# Editing an antibody Fv against an Enterobacterales DUF3850 protein

The starting design was an antibody Fv modelled on a DUF3850 domain-containing protein from Enterobacterales.

Target sequence: MITITREPVTHNLKIWPEYFAAVRDGLKRAELRWNDREYQAGDILDLCEWDPDEEAFTGDFISVTVTHVAELGQWMPGYVLLSVAPPAPLQTKE

Starting design: VH: QVQLQESGPGLVKPSETLSLTCTVSGGSISSGNYYWGWIRQPPGKGLEWIGSILNSGSTNYNPSLKSRVTISVDTSKNQFSLKMNSMTAADTAVYYCARGGGRYTSSGVVIHRFDLAYWGQGTLVTVSS VL: QSALTQPPSVSGAPGQRVAISCTGSSANSGTISAVHWYQQLPRTAPKLLIYGKDKRASGVPDRFSGSQSGTSASLVITGLQPEDEADYFCQSFDLSINSLVFGTGTKVTVL

Co-folded model of the target and the binder:
């Protein structure tokens, strides 16, 4: 169960193509990030694919929900490990 | 095939709150986790993105408007809505609702795009005494 | 804060080639995503024309093409037709302000 202390917010984050593909394929379910955004469980990450060769966002993104935030203060101060799941399936799909 | 239609008052008095609704037909809001957005265009001027919402309720707003804008979804009515407080004459515009582009993968993950693939026809909102 | 500058107007005769530039400012360098293009006929809603810098939306003729290098994008119309007379807008996402941003718009006139 996700505990929400404020209204969920969306964070638009850069992600490299190989990690974008891993999220797309269900292989990558965690994000290690500098906590400049006050991440909380229930927040949404819009993982925006960045092409380093073109030095531009491709325009594709995947939206994932933060399910847990682990603070790493004792060995990575200021960083958090974000556990993520895909957005919940739509309830009225027929 | 998805169609969007804006509805709401065409005239709003200064300082009052605008409420607009976008009704989705030819498809269900619940059938895909797409971005649903609001855009406006003052007469004879360019386009301004107001904000967007996912079915989950997560929102993203234009920073210049964020303090007075709320976007919400009502899946039971197949609608999403815009509420904008403290209207002024500068807010007179045609208001459009839209759906973002995207595609399903075989695993059911939606790959979203930042484009706006489907638009409503627009509704003029005039702010006047 | 429009981050994307377009010429106010361009014109061409039927059958000619026209190009519309869409340029981000130096302040937006490195924060703009792939550019999308919209056609807006008079008194109608915008219609998606090009997405992801160079991909045509469904039903869009191949005389429309897009390109992008860094913060500079271009929409090219070859074989200009009278029905191409419209306003054209580019659009991107600016990650630095978490916003969809539209270009200033270009009126295309067919002579």

All structures and binding effects here are computed predictions, not experimental findings. Numbering is sequential along each chain, and binder residues are marked heavy or light.

The Fv sat mainly across the target's strands. In CDR-H3, heavy H112 made a backbone hydrogen bond with target F61, heavy I111 lay against target F20, R24, D60 and I62, and heavy R103 formed a salt bridge with target D60. Heavy Y35 hydrogen-bonded to target D46, while CDR-H2 met target T10, I44 and L90. Light L95 covered target N12, C48 and F57. Each mutant was built on and compared with the best design so far, called the reference.

## 1. Heavy S56T

Heavy S56T was predicted to be an affinity-enhancing change. The CDR-H2 serine had only grazed target I44, whereas threonine rested against target P87. Heavy N55 also gained contact with target P89, although heavy S58 left target I44. The added methyl group probably suited the nonpolar proline ring. The edit was carried forward.

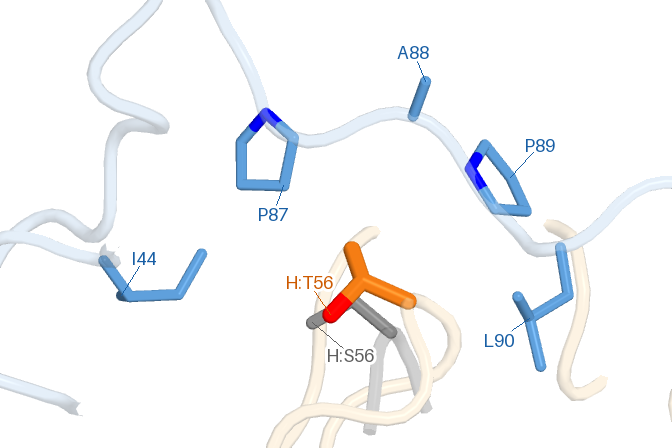
Heavy S56T, with the old side chain in gray, the new one in orange, and target I44, P87, A88, P89 and L90 in blue. In every panel, a dashed line is a polar contact in that particular model; the text counts only contacts that most of the models share.

## 2. Heavy G57S

The model suggested that heavy G57S left affinity higher than before. The CDR-H2 glycine had brushed target L90, and serine made no lasting contact. Light K53 gained a hydrogen bond to the backbone of target F57, while heavy L54 lost target I44 and heavy N55 lost its packing with target P89 and backbone bond to target L90. These exchanges did not clearly explain the gain, though serine may have restrained the loop. This mutant became the reference.

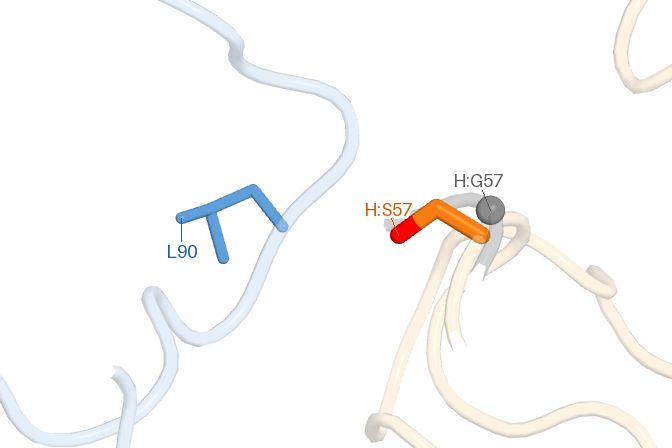
Heavy G57S beside target L90.

## 3. Heavy N60S

When introduced into the reference, heavy N60S impaired predicted binding. The CDR-H2 asparagine had no stable target contact, and serine only just reached target T10. The binder shifted, gaining contacts with target I44, P87 and L90 but losing one with target D25 and the light K53 bond to target F57. Asparagine may have helped position the loop, and it was retained.

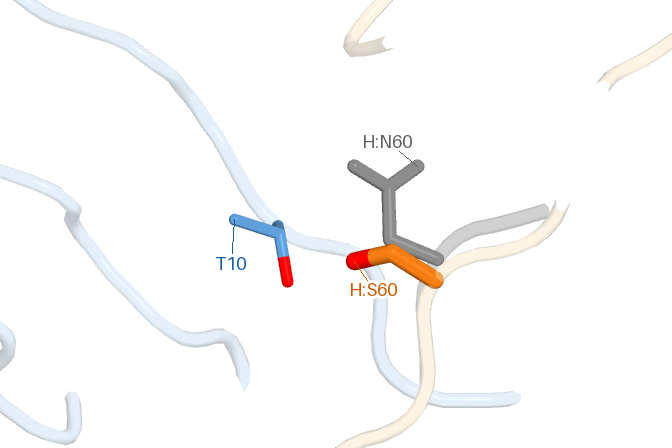
Heavy N60S near target T10.

## 4. Light T31I

With light T31I, the modelled hold on the target loosened. Both side chains at this CDR-L1 position merely skimmed target F57, so the contacts did not explain the loss. The edit was dropped.

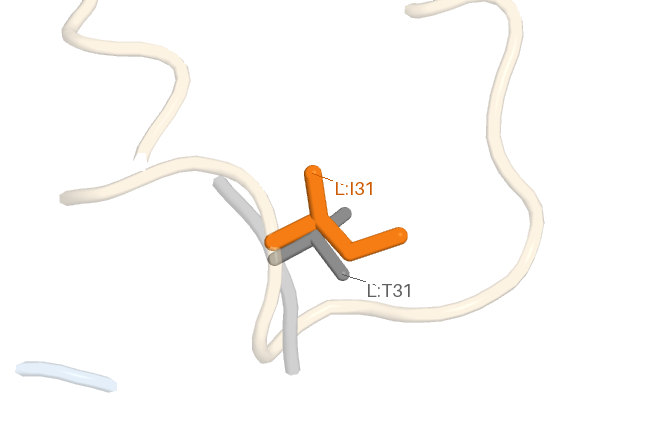
Light T31I, with no target residue near enough to be drawn.

## 5. Heavy F114H and light T31Y/L95F

In the computed complex, heavy F114H with light T31Y/L95F was an affinity-enhancing combination. Heavy H114 in CDR-H3 stayed against target F61 but gave up target C48. Light Y31 lost threonine's faint touch on target F57, and light F95 in CDR-L3 kept leucine's partners, target N12, C48 and F57. Elsewhere, heavy H112 gained target I62, while heavy S107 left target D25, heavy V109 left target R24, and the light K53 bond to target F57 disappeared.

An aromatic ring at light 95 may have suited that largely nonpolar patch, but no edit could be credited alone. All three entered the reference.

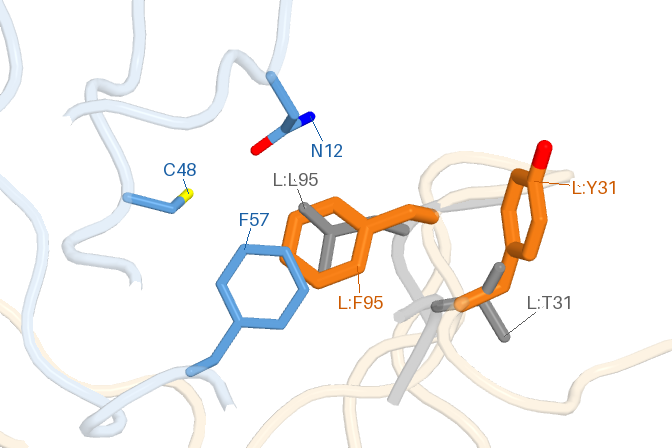
Light T31Y/L95F with target N12, C48 and F57.

## 6. Light N98S

The model suggested that light N98S left affinity about where it was. Serine preserved the hydrogen bond from this CDR-L3 position to target N12, and light F95 additionally reached target L13 and K14. Either small polar side chain seemed able to supply the bond. The reference kept asparagine.

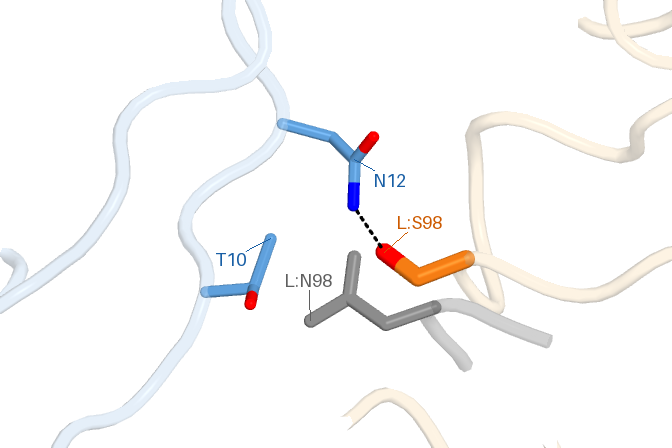
Light N98S with target T10 and N12.

## 7. Heavy L54V

Introducing heavy L54V impaired binding in the prediction. In the current reference, this CDR-H2 leucine touched both target I44 and P87, whereas valine reached only I44. Heavy N55 gained contact with target I44, but heavy S58 lost its hydrogen bond to target T10. Valine was probably too short to span the two nonpolar residues, and the edit was not kept.

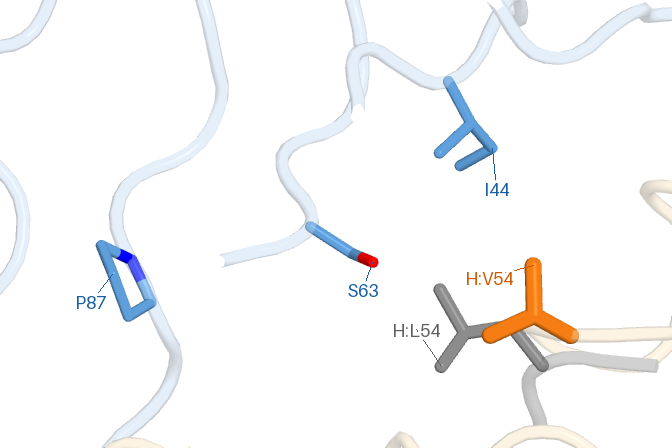
Heavy L54V with target I44, S63 and P87.

## 8. Heavy L54F/V109F/R113L

With heavy L54F/V109F/R113L, the predicted hold loosened sharply. Beforehand, heavy L54 had bridged target I44 and P87, and in CDR-H3 heavy V109 had rested on target I62 while heavy R113 skimmed target G59, D60 and F61. The mutant could not be placed reliably, so its contacts were unknown. Added bulk and the lost charge were both plausible causes. None of the edits was retained.

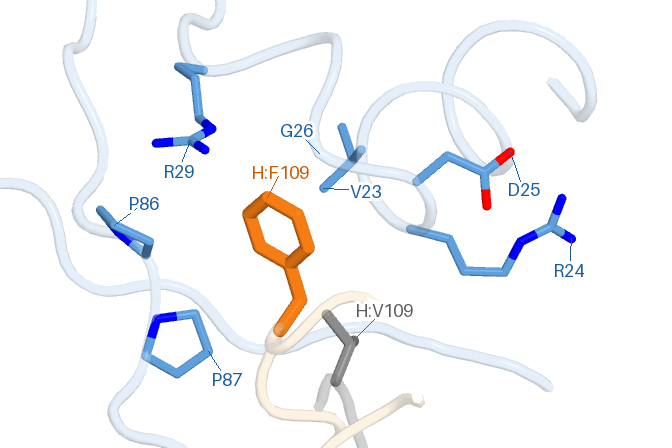
Heavy V109F with target residues including R24, D25, P86 and P87.

## 9. Heavy H114W

Heavy H114W was computed to be an affinity-reducing change. Tryptophan lay against target F61 as histidine had, but heavy H112 lost target I62, and heavy N33 picked up target P87. The larger ring found no additional partner and may have disturbed the neighbouring part of CDR-H3. Histidine stayed.

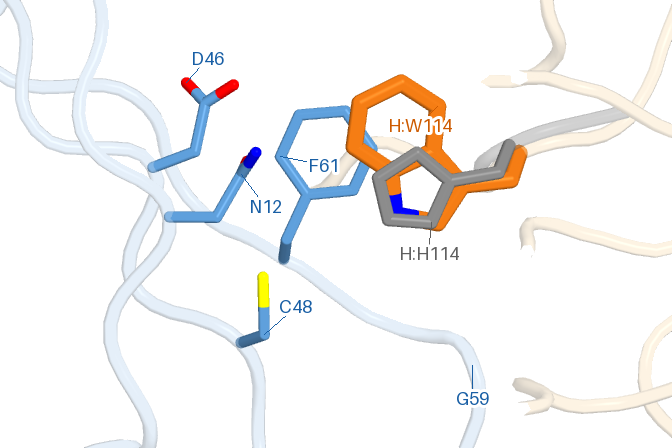
Heavy H114W with target N12, D46, C48, G59 and F61.

## 10. Light F93W

According to the model, light F93W left affinity essentially unchanged. Both rings at this CDR-L3 position rested against target N12. The site appeared to have room for a larger aromatic group but nothing more for it to engage. The reference kept phenylalanine.

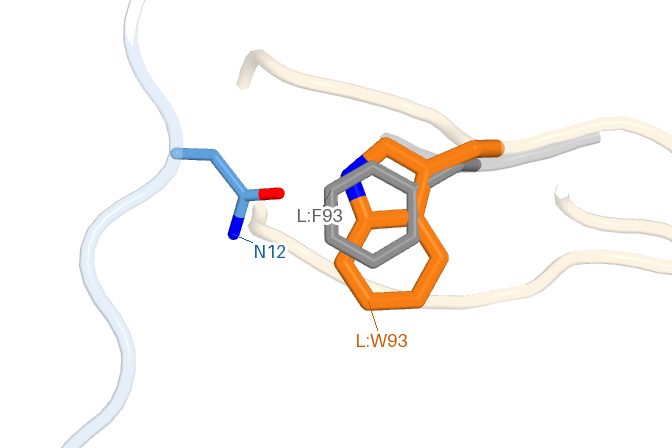
Light F93W beside target N12.

## 11. Heavy R113W and light F95W

Introduced together, heavy R113W and light F95W severely impaired predicted binding. Where arginine had made only glancing contacts, heavy W113 pressed against target D60 and hydrogen-bonded to it. Light W95 kept target N12 and F57 but exchanged target C48 for K14. Contacts with target D25, F57 and T58 appeared elsewhere, while heavy H112 lost target I62.

The new contacts may not have made up for removing a positive charge near an aspartate or for uncovering target C48, but the two effects could not be separated. Both edits were dropped.

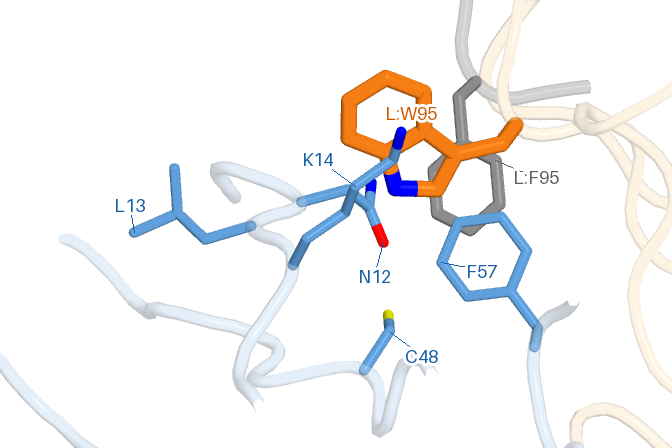
Light F95W with target N12, L13, K14, C48 and F57.

## 12. Heavy G100Q and light S33G

With heavy G100Q and light S33G, the modelled hold tightened. In CDR-H3, glutamine lightly touched target F61, where glycine had had no steady partner. In CDR-L1, the new glycine still brushed target F57 but no longer target G59. Hydrogen bonds formed elsewhere, from heavy N60 to target T10 and from light K53 to the backbone of target F57. The benefit was therefore probably indirect, and could not be assigned to either edit. Both were carried forward.

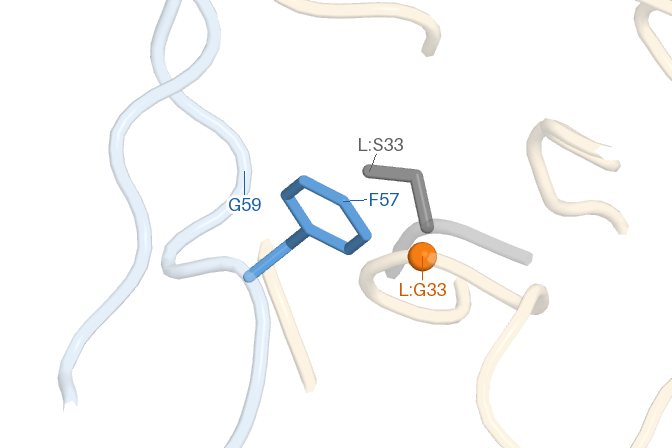
Light S33G with target F57 and G59.

## 13. Heavy Y35P/V109I and light K53R

The model suggested that heavy Y35P/V109I with light K53R left affinity far lower than before. In CDR-H1, proline lost tyrosine's hydrogen bond to target D46 and its packing against target D46 and F61. Heavy I109 kept target I62 and added P86. In CDR-L2, light R53 traded the bond to target F57 for a salt bridge with target D51 and contact with target T58.

The binder shifted, and heavy T56 and S58 lost their partners. Removing the tyrosine was a plausible cause, though that edit was not tested alone. The reference stood.

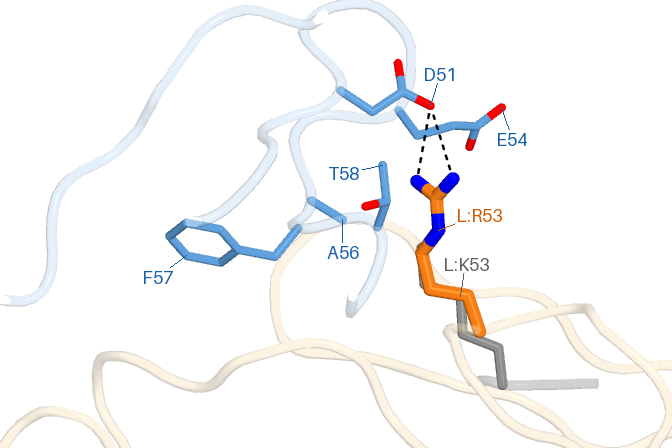
Light K53R with target D51, E54, A56, F57 and T58.

## 14. Heavy S58W/R113K and light I32F

When introduced into the reference, heavy S58W/R113K and light I32F greatly impaired computed binding. The binder adopted a different pose. Heavy S58 in CDR-H2 had bonded to target T10 and touched target I44, whereas tryptophan lay on target I62 and P87. Heavy K113 left the neighbourhood of target D60 for salt bridges with target D51 and E54. Light 32 in CDR-L1 grazed target F57 in both designs. Tryptophan may have been too large for the serine's site, although the other edits could also have contributed. All three were discarded.

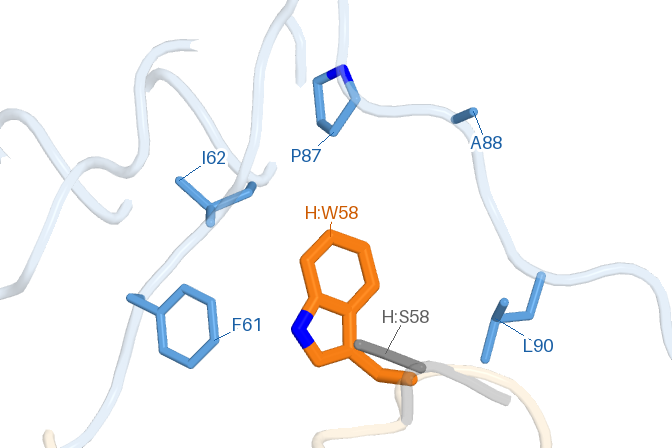
Heavy S58W with target F61, I62, P87, A88 and L90, the old binder overlaid on the new pose.

## 15. Heavy N60H

Heavy N60H was predicted to be a strongly affinity-reducing change. Histidine lost asparagine's hydrogen bond to target T10 and found no replacement. The pose shifted, separating heavy T56 from target P87 and framework residue heavy T75 from target L90. Serine here had also moved the binder, before the bond to target T10 existed, so asparagine's shape probably mattered beyond that bond. The edit was not kept.

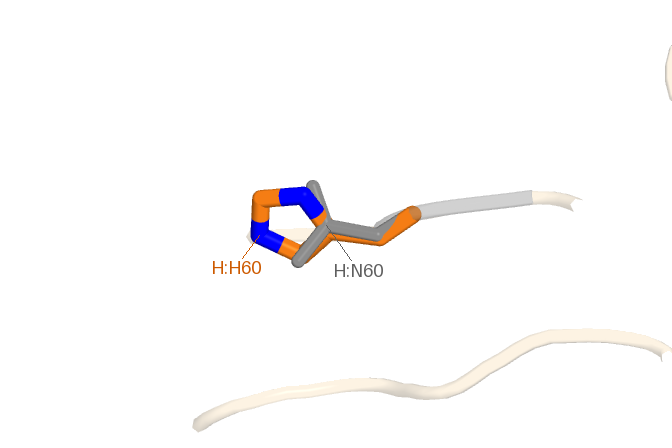
Heavy N60H, with the old binder overlaid on the new pose and no target residue near enough to be drawn.

## 16. Heavy Y35S and light N98S

With heavy Y35S and light N98S, the predicted hold loosened. Heavy S35 lost tyrosine's contacts with target D46 and F61. Light S98 reached both while keeping its bond to target N12, but the binder shifted and CDR-H2 lost contacts with target T10, I44 and P87. Because light N98S alone had been about neutral in an earlier reference, the missing tyrosine was the likelier cause. Neither edit was retained.

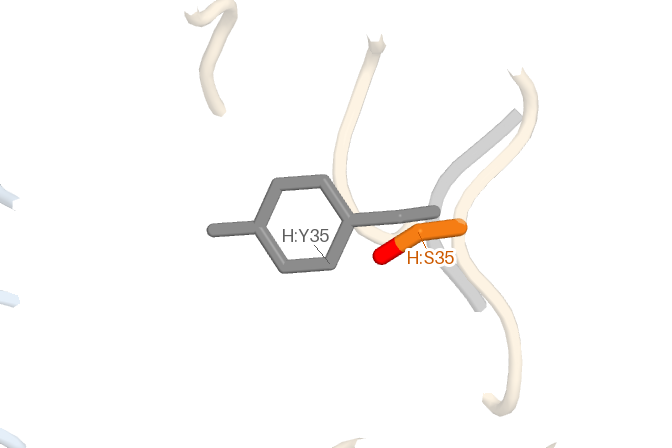
Heavy Y35S, with the old binder superimposed on the new pose and no target residue within drawing range.

## 17. Heavy R113M

In the modelled complex, heavy R113M was a strongly affinity-reducing change. Arginine had only skimmed target G59, D60 and F61, yet with methionine, which made no stable contact, the binder took a different pose. Its direct contacts hardly explained so large an effect. Every mutant replacing it had fared much worse, even one with lysine, suggesting that arginine helped organize CDR-H3. The edit was dropped.

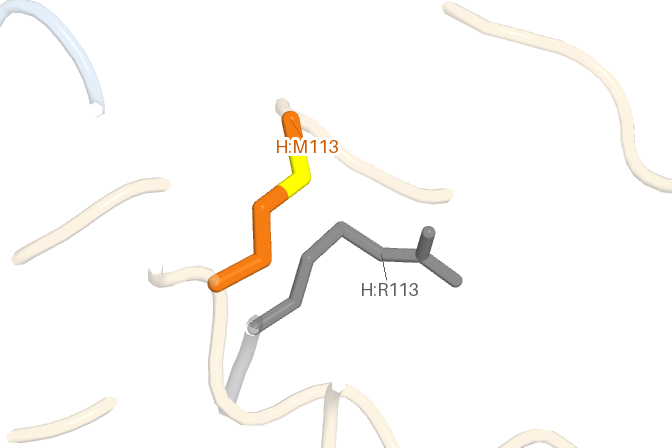
Heavy R113M, with the old binder laid over the new pose and no target residue close enough to show.

## The best design and what the target favors

Mutant 12 was the best design, with a confidently modelled interface and far better predicted binding than the start. It carried heavy S56T/G57S/G100Q/F114H and light T31Y/S33G/L95F.

Final design: VH: QVQLQESGPGLVKPSETLSLTCTVSGGSISSGNYYWGWIRQPPGKGLEWIGSILNTSSTNYNPSLKSRVTISVDTSKNQFSLKMNSMTAADTAVYYCARQGGRYTSSGVVIHRHDLAYWGQGTLVTVSS VL: QSALTQPPSVSGAPGQRVAISCTGSSANSGYIGAVHWYQQLPRTAPKLLIYGKDKRASGVPDRFSGSQSGTSASLVITGLQPEDEADYFCQSFDFSINSLVFGTGTKVTVL

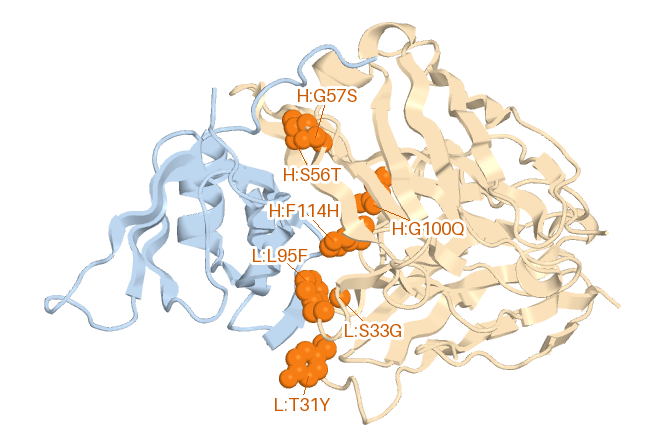
The whole final complex, with the target in pale blue, the binder in pale orange, and side chains that differ from the start as orange spheres.

The predictions favored a binder centred on the strand of target D60, F61 and I62. Heavy H112 paired with its backbone, heavy R103 supplied the opposing charge, and heavy V109 and I111 provided aliphatic packing. Target F61 was met by rings at heavy 114, where histidine did better than tryptophan, and heavy 35, where tyrosine also bonded to target D46.

In CDR-H2, the predictions favored leucine at heavy 54 against target I44, threonine at heavy 56 against target P87, and serine at heavy 57. The compact polar side chains of heavy S58 and N60 bonded to target T10. On the light chain, phenylalanine at 95 suited the patch of target N12, C48 and F57, and lysine at 53 bonded to the backbone of target F57. Target N12 accepted phenylalanine or tryptophan at light 93, and asparagine or serine at light 98.

The predictions argued against replacing heavy Y35, N60 or R113, shortening heavy L54, or placing isoleucine at light 31. Bulkier rings at heavy 54, 58 and 109 and tryptophan at light 95 were suspect, though tested only in combinations. New contacts, even salt bridges, did not make up for moving the binder from its pose.